# A nanobody against the Caskin-1 SH3 domain

The target was the SH3 domain of rat Caskin-1, a neuronal scaffolding protein. The site lay across its β-strands and neighbouring loops, a surface mixing hydrophobic side chains, charges and exposed backbone.

Target sequence: SAALQVRATKDYCNNYDLTSLNVKAGDIITVLEQHPDGRWKGCIHDNRTGNDRVGYFPSSLGEAIVK

Starting nanobody: QVQLQESGGGLVQPGGSLRLSCAASGSIRGTILSGWYRQTPGNQRELVATISSDGYPNYADSLKGRFTISRENAENTVYLQMNSLKPEDTAIYYCKYLILRSRNLARAYWGQGTQVTVSS

Folding the sequences together gives this model.
């Protein structure tokens, strides 16, 4: 859709922060919140389950997907 | 179970305004995102606007500036203010809520849609 999406350029996992979003390189993240400190909130949709995984990730993690 | 109730649609002249609302009820642990999509016959639903639980709005590029999304934090209600309406805004408008199922998992719920018709 038209919402801001980024493609992760590397893996990200922070098991010490339960609010973090676990991400693998290549994942498409729909950006929900862009905080000024660079801590962005996003979601990754899982078509198999119909659920979204939700959490925070660093804004440096991904590149914007240009349409 | 979650139920969504849209209201505020109708017929309006070009240049006019409408305010859509969508109230969520039922078993709601928390709302991650709410927003609006629209659909014309023969086409896929397209994003109009979303707003996060912390109040961060996002708009489709082509619609920014004419439409404003907002929500009531104490109530599960999201609003879409549509100004300067054009005939191409004619569509069925669907609200969407992304609602927590657990700490890090959410599921989307959709309203039944409300018709907006902008006639010249």
């Amino acid at each position: 859709s038209a919402a801001l999406q980024v493609r992760a350029t590397k893996d990200y996992c922070n098991n010490y922060d339960l609010t973090s979003l676990n991400v693998k390189a290549g994942d498409i993240i729909t950006v929900l919140e862009q905080h000024p400190d660079g801590r962005w909130k996003g979601c990754i949709h899982d078509n198999r389950t119909g659920n979204d995984r939700v959490g925070y990730f660093p804004s440096s993690l991904g590149e914007a997907i240009v349409k | 179970q979650v139920q969504l109730q849209e209201s505020g649609g109708g017929l309006v002249q070009p240049g006019g305004s409408l305010r859509l609302s969508c109230a969520a009820s039922g078993s709601i642990r928390g709302t991650i995102l709410s927003g609006w999509y629209r659909q014309t016959p023969g086409n896929q639903r397209e994003l109009v606007a979303t707003i996060s639980s912390d109040g961060y709005p996002n708009y489709a590029d082509s619609l920014k500036g004419r439409f404003t999304i907002s929500r009531e934090n104490a109530e599960n209600t999201v609003y879409l203010q549509m100004n300067s309406l054009k005939p191409e805004d004619t569509a069925i408008y669907y609200c969407k809520y992304l609602i927590l199922r657990s700490r890090n998992l959410a599921r989307a719920y959709w309203g039944q849609g409300t018709q907006v018709t902008v006639s010249s």

Every structure and effect described here came from computational prediction rather than measurement. Numbering runs sequentially along each chain, without antibody conventions, and substitutions always refer to the binder. Each candidate was built on the baseline, the best design up to that point.

## CDR2 and CDR3 at the edges of the site

The first candidate was Ser53Leu + Arg103Leu. Ser53 had grazed target Glu33 and Lys41, while Arg103 lay against target Leu18. The predicted outcome was a greatly destabilized complex. No reliable binding geometry emerged, so neither leucine could be singled out.

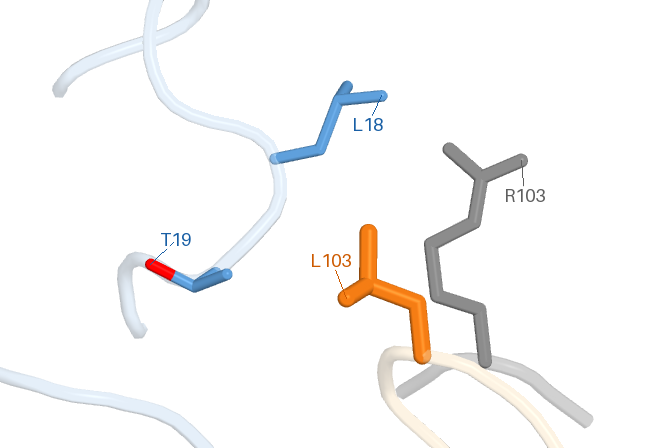
Arg103Leu beside target Leu18 and Thr19, with the old side chain gray, the new one orange and target residues blue. Each close-up shows one of several predicted models, with close polar atoms joined by dashes; only those that persist from model to model count as bonds in the text.

Ser52Thr + Asp54Lys + Leu100Tyr came next. Ser52 had hydrogen-bonded to target Glu33, Asp54 sat close to that same acid, and Leu100 had no steady partner. When these substitutions were introduced, predicted binding improved, and they entered the baseline. Tyr100 hydrogen-bonded to target Lys41, Thr52 brushed target Leu32, and Lys54 made no lasting contact. The new bond and relief of charge repulsion plausibly outweighed the contacts lost at binder positions 52, 56 and 58.

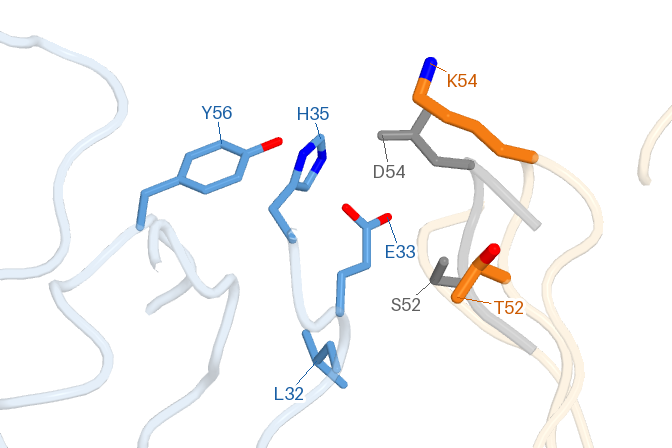
Asp54Lys and Ser52Thr with target Leu32, Glu33, His35 and Tyr56.

In Thr52Val + Arg103Lys + Asn104Tyr, the first two original residues had lightly touched target Leu32 and Leu18, respectively. Asn104 had hydrogen-bonded to the backbone of target Leu18 and paired, main chain to main chain, with target Val54. With this set, the target was expected to be held more weakly. Val52 kept its light contact and Lys103 disengaged. Tyr104 preserved the pairing but exchanged the Leu18 bond for packing, perhaps a poor trade.

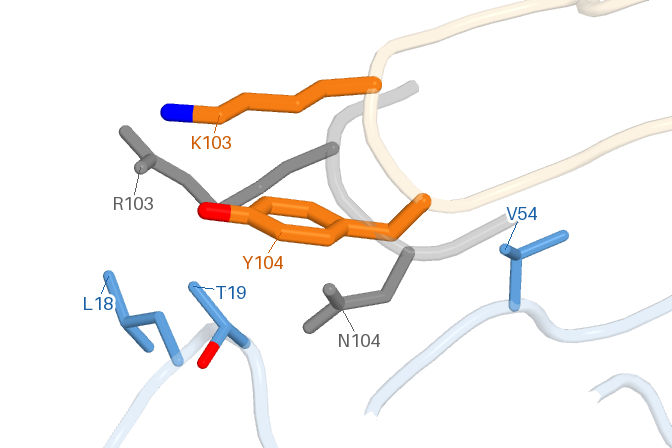
Asn104Tyr and Arg103Lys with target Leu18, Thr19 and Val54.

## The CDR3 strand and the surrounding contacts

Leu33Lys + Leu105Pro + Arg107Lys replaced two leucines resting on target Leu32 and Arg53, respectively, and an arginine bonded to target Asn51 and the Thr49 backbone. The modelled consequence was much weaker binding. The binder could not be placed with confidence. Proline may have distorted the stretch pairing with the target's strand, although either lysine could have contributed.

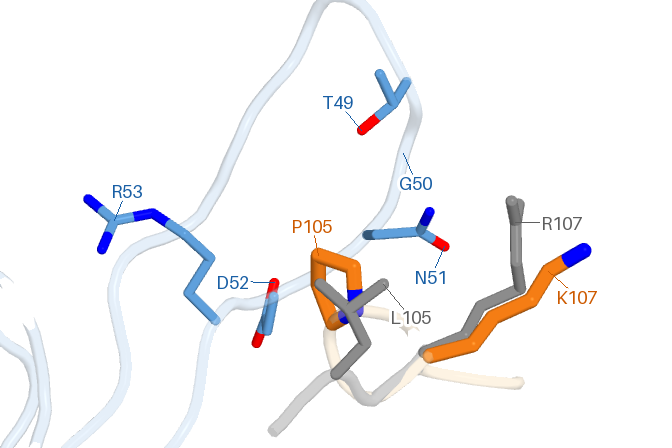
Leu105Pro and Arg107Lys, laid onto the earlier pose, along target Thr49 to Arg53.

Asn58Asp + Leu105Val altered an asparagine then bonded to the backbone of target Ala2, and the leucine against target Arg53. The predicted effect on affinity was beneficial, and both were carried forward. Asp58 hydrogen-bonded to target Ser1, and Val105 settled against target Asn51. Valine's preference for β-strands may have helped, but the two substitutions were not separated.

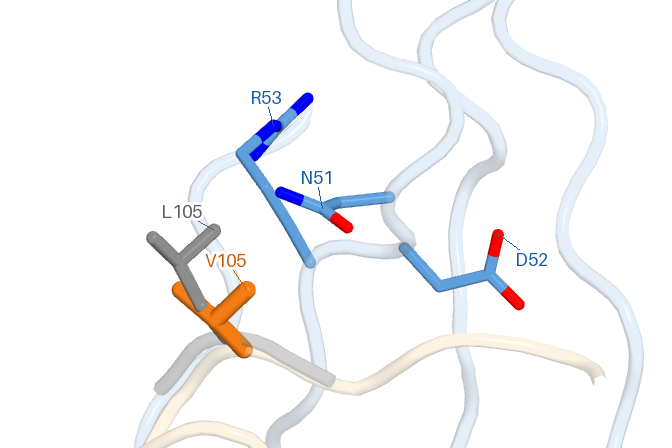
Leu105Val with target Asn51, Asp52 and Arg53.

Leu33Pro + Leu98Tyr changed two residues touching target Leu32, the first only lightly. The computed outcome was a less stable complex. Both replacements lay against that leucine, and Tyr98 also reached target Cys43, so the contacts did not explain the decline.

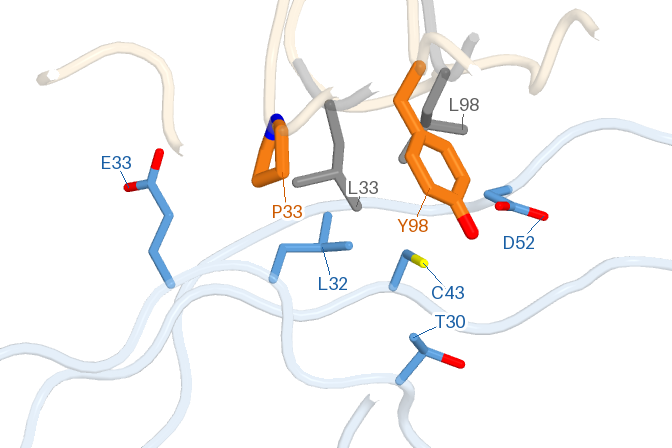
Leu98Tyr and Leu33Pro with target Leu32, Cys43 and nearby residues.

Thr52Ser + Arg103Asp replaced side chains that skimmed target Leu32 and leaned on target Leu18, respectively. On their introduction, predicted binding weakened. Neither new residue held a contact, and binder Asn104 lost a bond to the backbone of target Val54. The shorter side chains probably fell short of the two leucines.

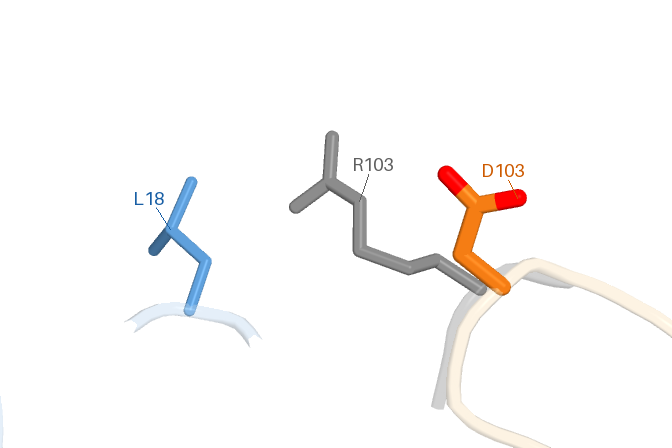
Arg103Asp beside target Leu18.

Leu33Tyr + Asp58Glu + Arg107Phe involved the light contact with target Leu32, the bond to target Ser1, and the bonds to target Thr49 and Asn51. Were it adopted, the target would be expected to be held far more weakly. No dependable pose was found. Phenylalanine cannot donate arginine's hydrogen bonds, which offers one possible reason.

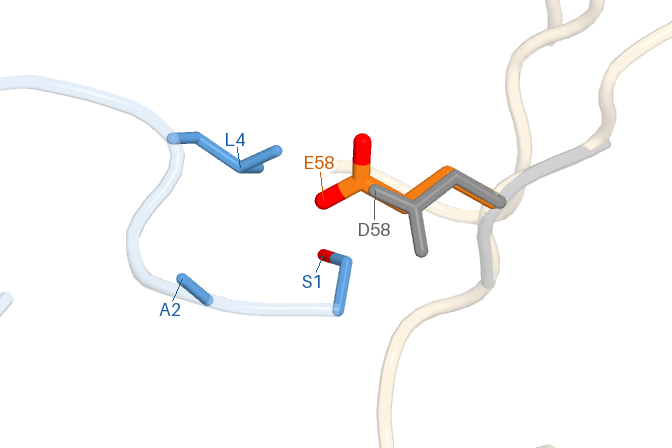
Asp58Glu, laid onto the earlier pose, with target Ser1, Ala2 and Leu4.

In Leu33Tyr + Leu98Met + Asn104Met, both leucines had touched target Leu32, and the Asn104 side chain had bonded to the backbone at target Leu18 and Val54. The predicted consequence was sharply weakened binding. Tyr33 lay against target Leu32, Met98 against target Asp52, and Met104 against target Thr19. Main-chain pairing survived, but asparagine's side-chain bonds and the packing of binder Ile32 and Arg103 were lost, which may together account for the drop.

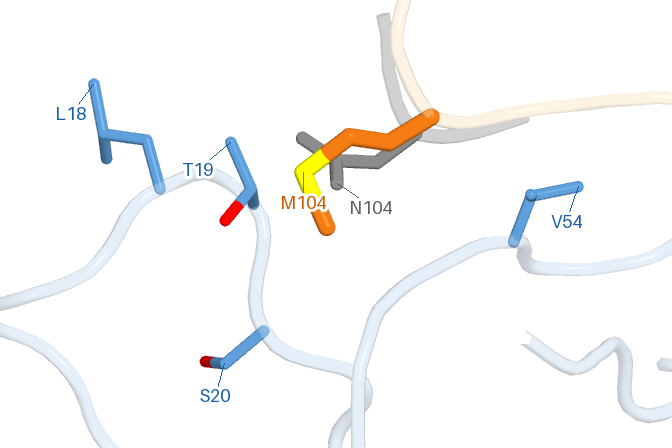
Asn104Met with target Leu18, Thr19, Ser20 and Val54.

Asp58Ala + Asn104Gln + Arg107Asp changed three hydrogen-bonding residues, whose partners were target Ser1, Leu18 and Val54, and Thr49 and Asn51, respectively. The computed effect on affinity was strongly detrimental. There was no trustworthy pose to inspect, but disturbing three polar anchors together was probably too much.

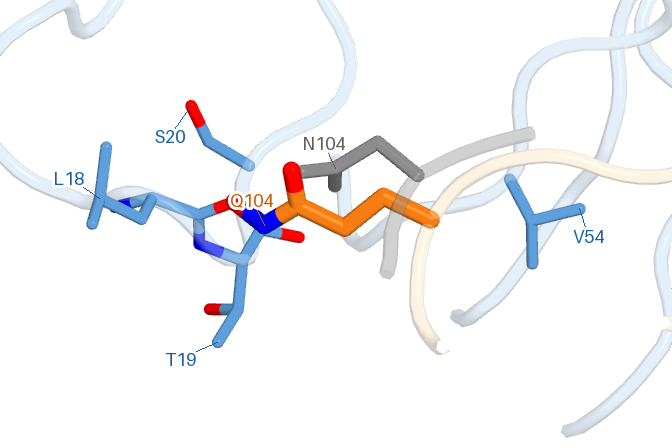
Asn104Gln with target Leu18, Thr19, Ser20 and Val54.

## Around target Leu32, Lys41 and Val54

Leu33Phe + Tyr100Gly + Arg101Lys replaced the tyrosine bonded to target Lys41 and two residues just touching target Leu32 and Asn51. The predicted outcome was a severely destabilized complex. Phe33 rested on target Leu32 and Lys101 still grazed Asn51, but Gly100 touched nothing steadily, and binder Ile32 left target Val54. Losing the tyrosine seemed a likely contributor.

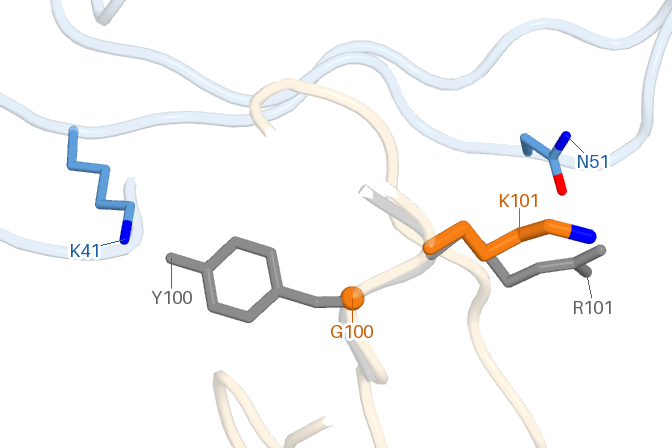
Arg101Lys and Tyr100Gly with target Lys41 and Asn51.

Ile32Leu + Tyr56Leu exchanged an isoleucine lying on target Val54 and a tyrosine by then without a steady partner. With these in place, predicted binding improved, and the candidate became the baseline. Binder Leu32 spanned target Leu32 and Val54, while Leu56 remained unengaged. Binder Leu33, Lys54 and Leu98 gained packing, although Arg107 lost its bond to target Thr49. Leucine's branching may have fitted the hydrophobic patch better, though position 56 could have acted indirectly.

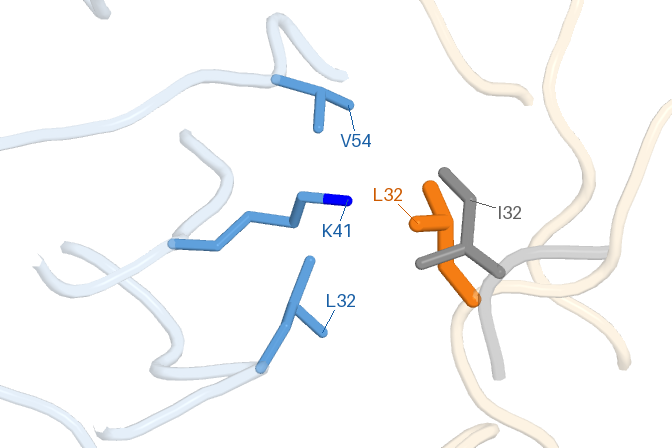
Ile32Leu with target Leu32, Lys41 and Val54.

## The target Leu18 loop and the adjoining strands

In Leu33Arg + Arg103Pro + Asn104Thr, the original residues had contacted target Leu32, target Leu18, and the backbone at target Leu18 and Val54, respectively. With all three adopted, the target was expected to be bound less tightly. Arg33 still lay on target Leu32, Pro103 disengaged, and Thr104 kept only the main-chain pairing. Placing a charge against a leucine may have been costly.

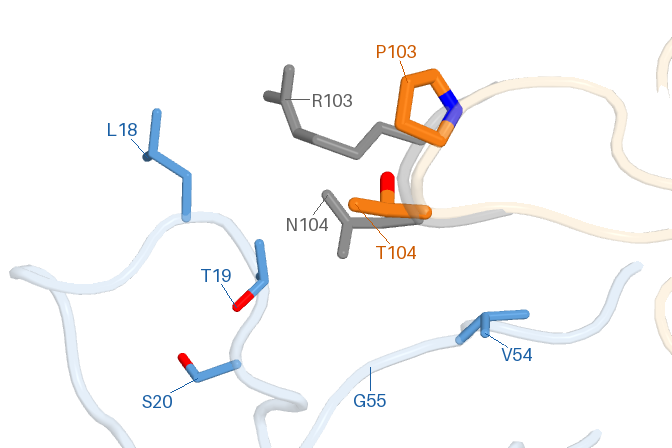
Asn104Thr and Arg103Pro with target Leu18 to Ser20, Val54 and Gly55.

Leu33Arg + Asn104Thr altered the same contacts at target Leu32 and the target backbone, but left Arg103 in place. The modelled consequence was greatly weakened binding. Arg33 added a bond to the backbone of target Val31, Thr104 again kept only the pairing, and Arg103 slipped off target Leu18. The contacts did not explain why this fared worse than the version with proline.

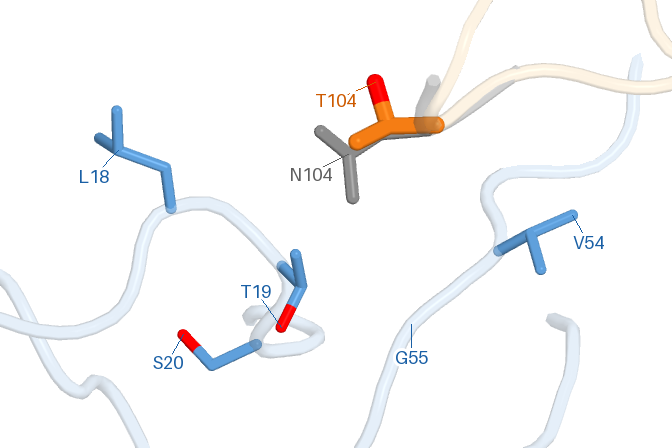
Asn104Thr with target Leu18 to Ser20, Val54 and Gly55.

Ser53Ala + Asn104Thr combined that substitution of the backbone-bonding asparagine with one at a serine grazing target Glu33. Essentially no effect on affinity was expected, and the baseline stayed. Ala53 had no steady partner, Thr104 retained the pairing, and binder Tyr100 and Arg103 lost packing. Asparagine's side-chain bonds were apparently dispensable here, which pointed toward Arg33 as the main liability in the preceding candidates.

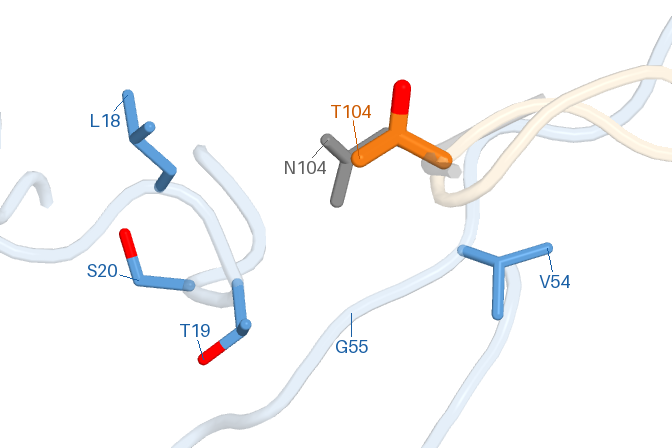
Asn104Thr beside target Leu18, Thr19, Ser20, Val54 and Gly55.

Asp58Gln + Asn104Leu replaced an aspartate by then resting on target Ala3, along with the same asparagine. The predicted outcome was a destabilized complex. Gln58 lay against target Leu4, and Leu104 kept only the pairing. Binder Arg107 regained its bond to target Thr49, while Tyr100 and Arg103 lost packing. Similar losses had been tolerated with threonine, so leucine's greater bulk or the glutamine may have mattered.

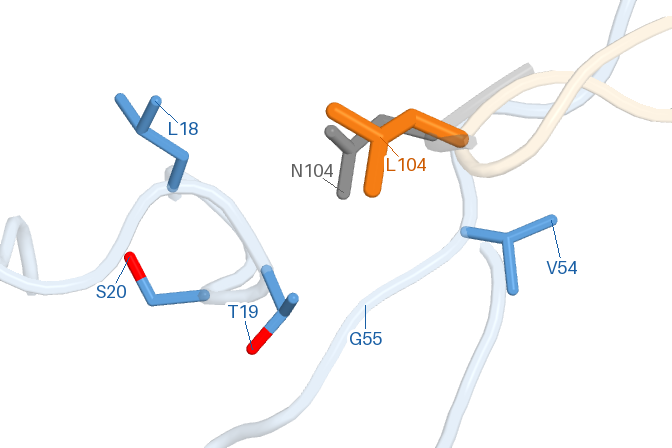
Asn104Leu with target Leu18 to Ser20, Val54 and Gly55.

## Across the strand face and its margins

Leu32Ile + Lys54Asn + Tyr100Glu changed the leucine spanning target Leu32 and Val54, the lysine against target Glu33, and the tyrosine engaging target Lys41 and Val54. When they were introduced, predicted binding fell steeply. Ile32 reached only target Val54, and neither Asn54 nor Glu100 held a contact, so the acid formed no salt bridge with Lys41. New contacts at the target's N-terminus apparently could not compensate.

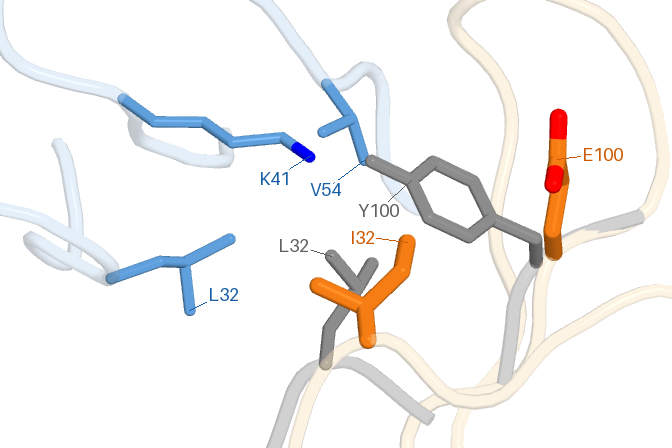
Leu32Ile and Tyr100Glu with target Leu32, Lys41 and Val54.

Ser53Pro + Arg103Leu + Asn104Phe altered the light touch on target Glu33, the packing against target Leu18, and the bonds to the target backbone. Were these adopted, the predicted hold on the target would be much weaker. Phe104 kept the pairing and lay on target Leu18 and Thr19, but Pro53 and Leu103 made no steady contact, and binder Lys54 and Tyr100 lost packing. The ring may have displaced its neighbours, or proline may have reshaped CDR2.

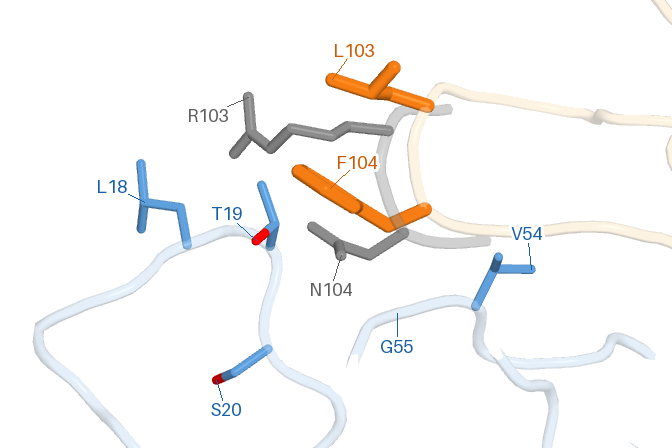
Asn104Phe and Arg103Leu with target Leu18 to Ser20, Val54 and Gly55.

In Leu33Phe + Leu98Arg + Arg107Lys, the leucines had rested on target Leu32 and Asp52, respectively, and Arg107 had only skimmed target Gly50 and Asn51. The computed consequence was far weaker binding. Yet Phe33 added target Cys43, Arg98 formed a salt bridge with target Asp52, and Lys107 still brushed Asn51. These contacts left the loss unexplained.

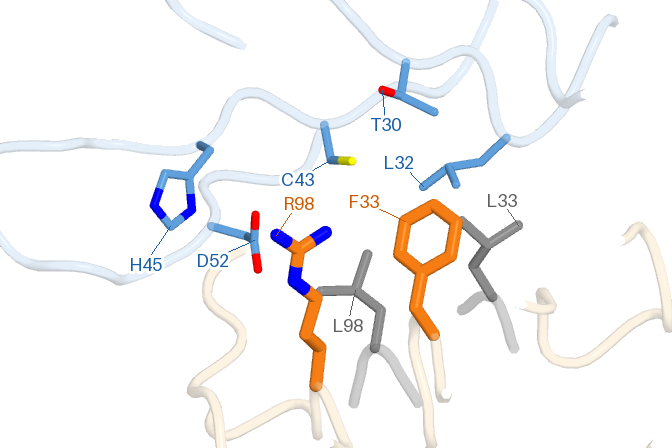
Leu98Arg and Leu33Phe with target Leu32, Cys43, Asp52 and nearby residues.

## What the predictions favor

The best design carried Ile32Leu + Ser52Thr + Asp54Lys + Tyr56Leu + Asn58Asp + Leu100Tyr + Leu105Val. Its predicted binding was far better than that of the starting nanobody, although the modelled interface was only moderately confident.

Final nanobody: QVQLQESGGGLVQPGGSLRLSCAASGSIRGTLLSGWYRQTPGNQRELVATITSKGLPDYADSLKGRFTISRENAENTVYLQMNSLKPEDTAIYYCKYLIYRSRNVARAYWGQGTQVTVSS

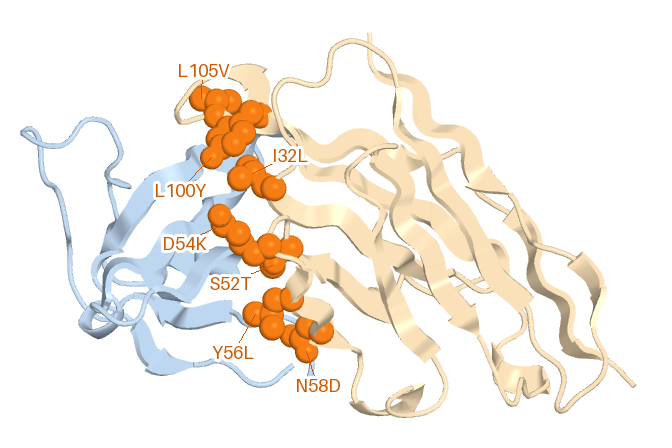
The final complex, with the target pale blue, the binder pale orange and the substituted side chains as orange spheres.

The predictions favored a CDR3 that paired its backbone with the target's strand, binder Asn104 with target Val54 and binder Ala106 with target Asp52, with valine between them. Position 104 suited a small polar side chain, asparagine or possibly threonine. Leucines at binder positions 32 and 33, joined by Thr52, covered the hydrophobic patch of target Leu32 and Val54. Binder Tyr100 supplied both a ring against target Val54 and a hydrogen bond to target Lys41. At the margins, the favored binder residues were Lys54 beside target Glu33, Asp58 near the target's N-terminus, Leu98 against target Asp52 and Arg103 against target Leu18.

The predictions argued against an acid facing target Glu33, charged or aromatic residues at binder position 33, larger residues at 104, proline within the paired strand, and replacing Tyr100, Arg103 or Arg107. Because substitutions always came in groups, these preferences remain inferences about individual positions.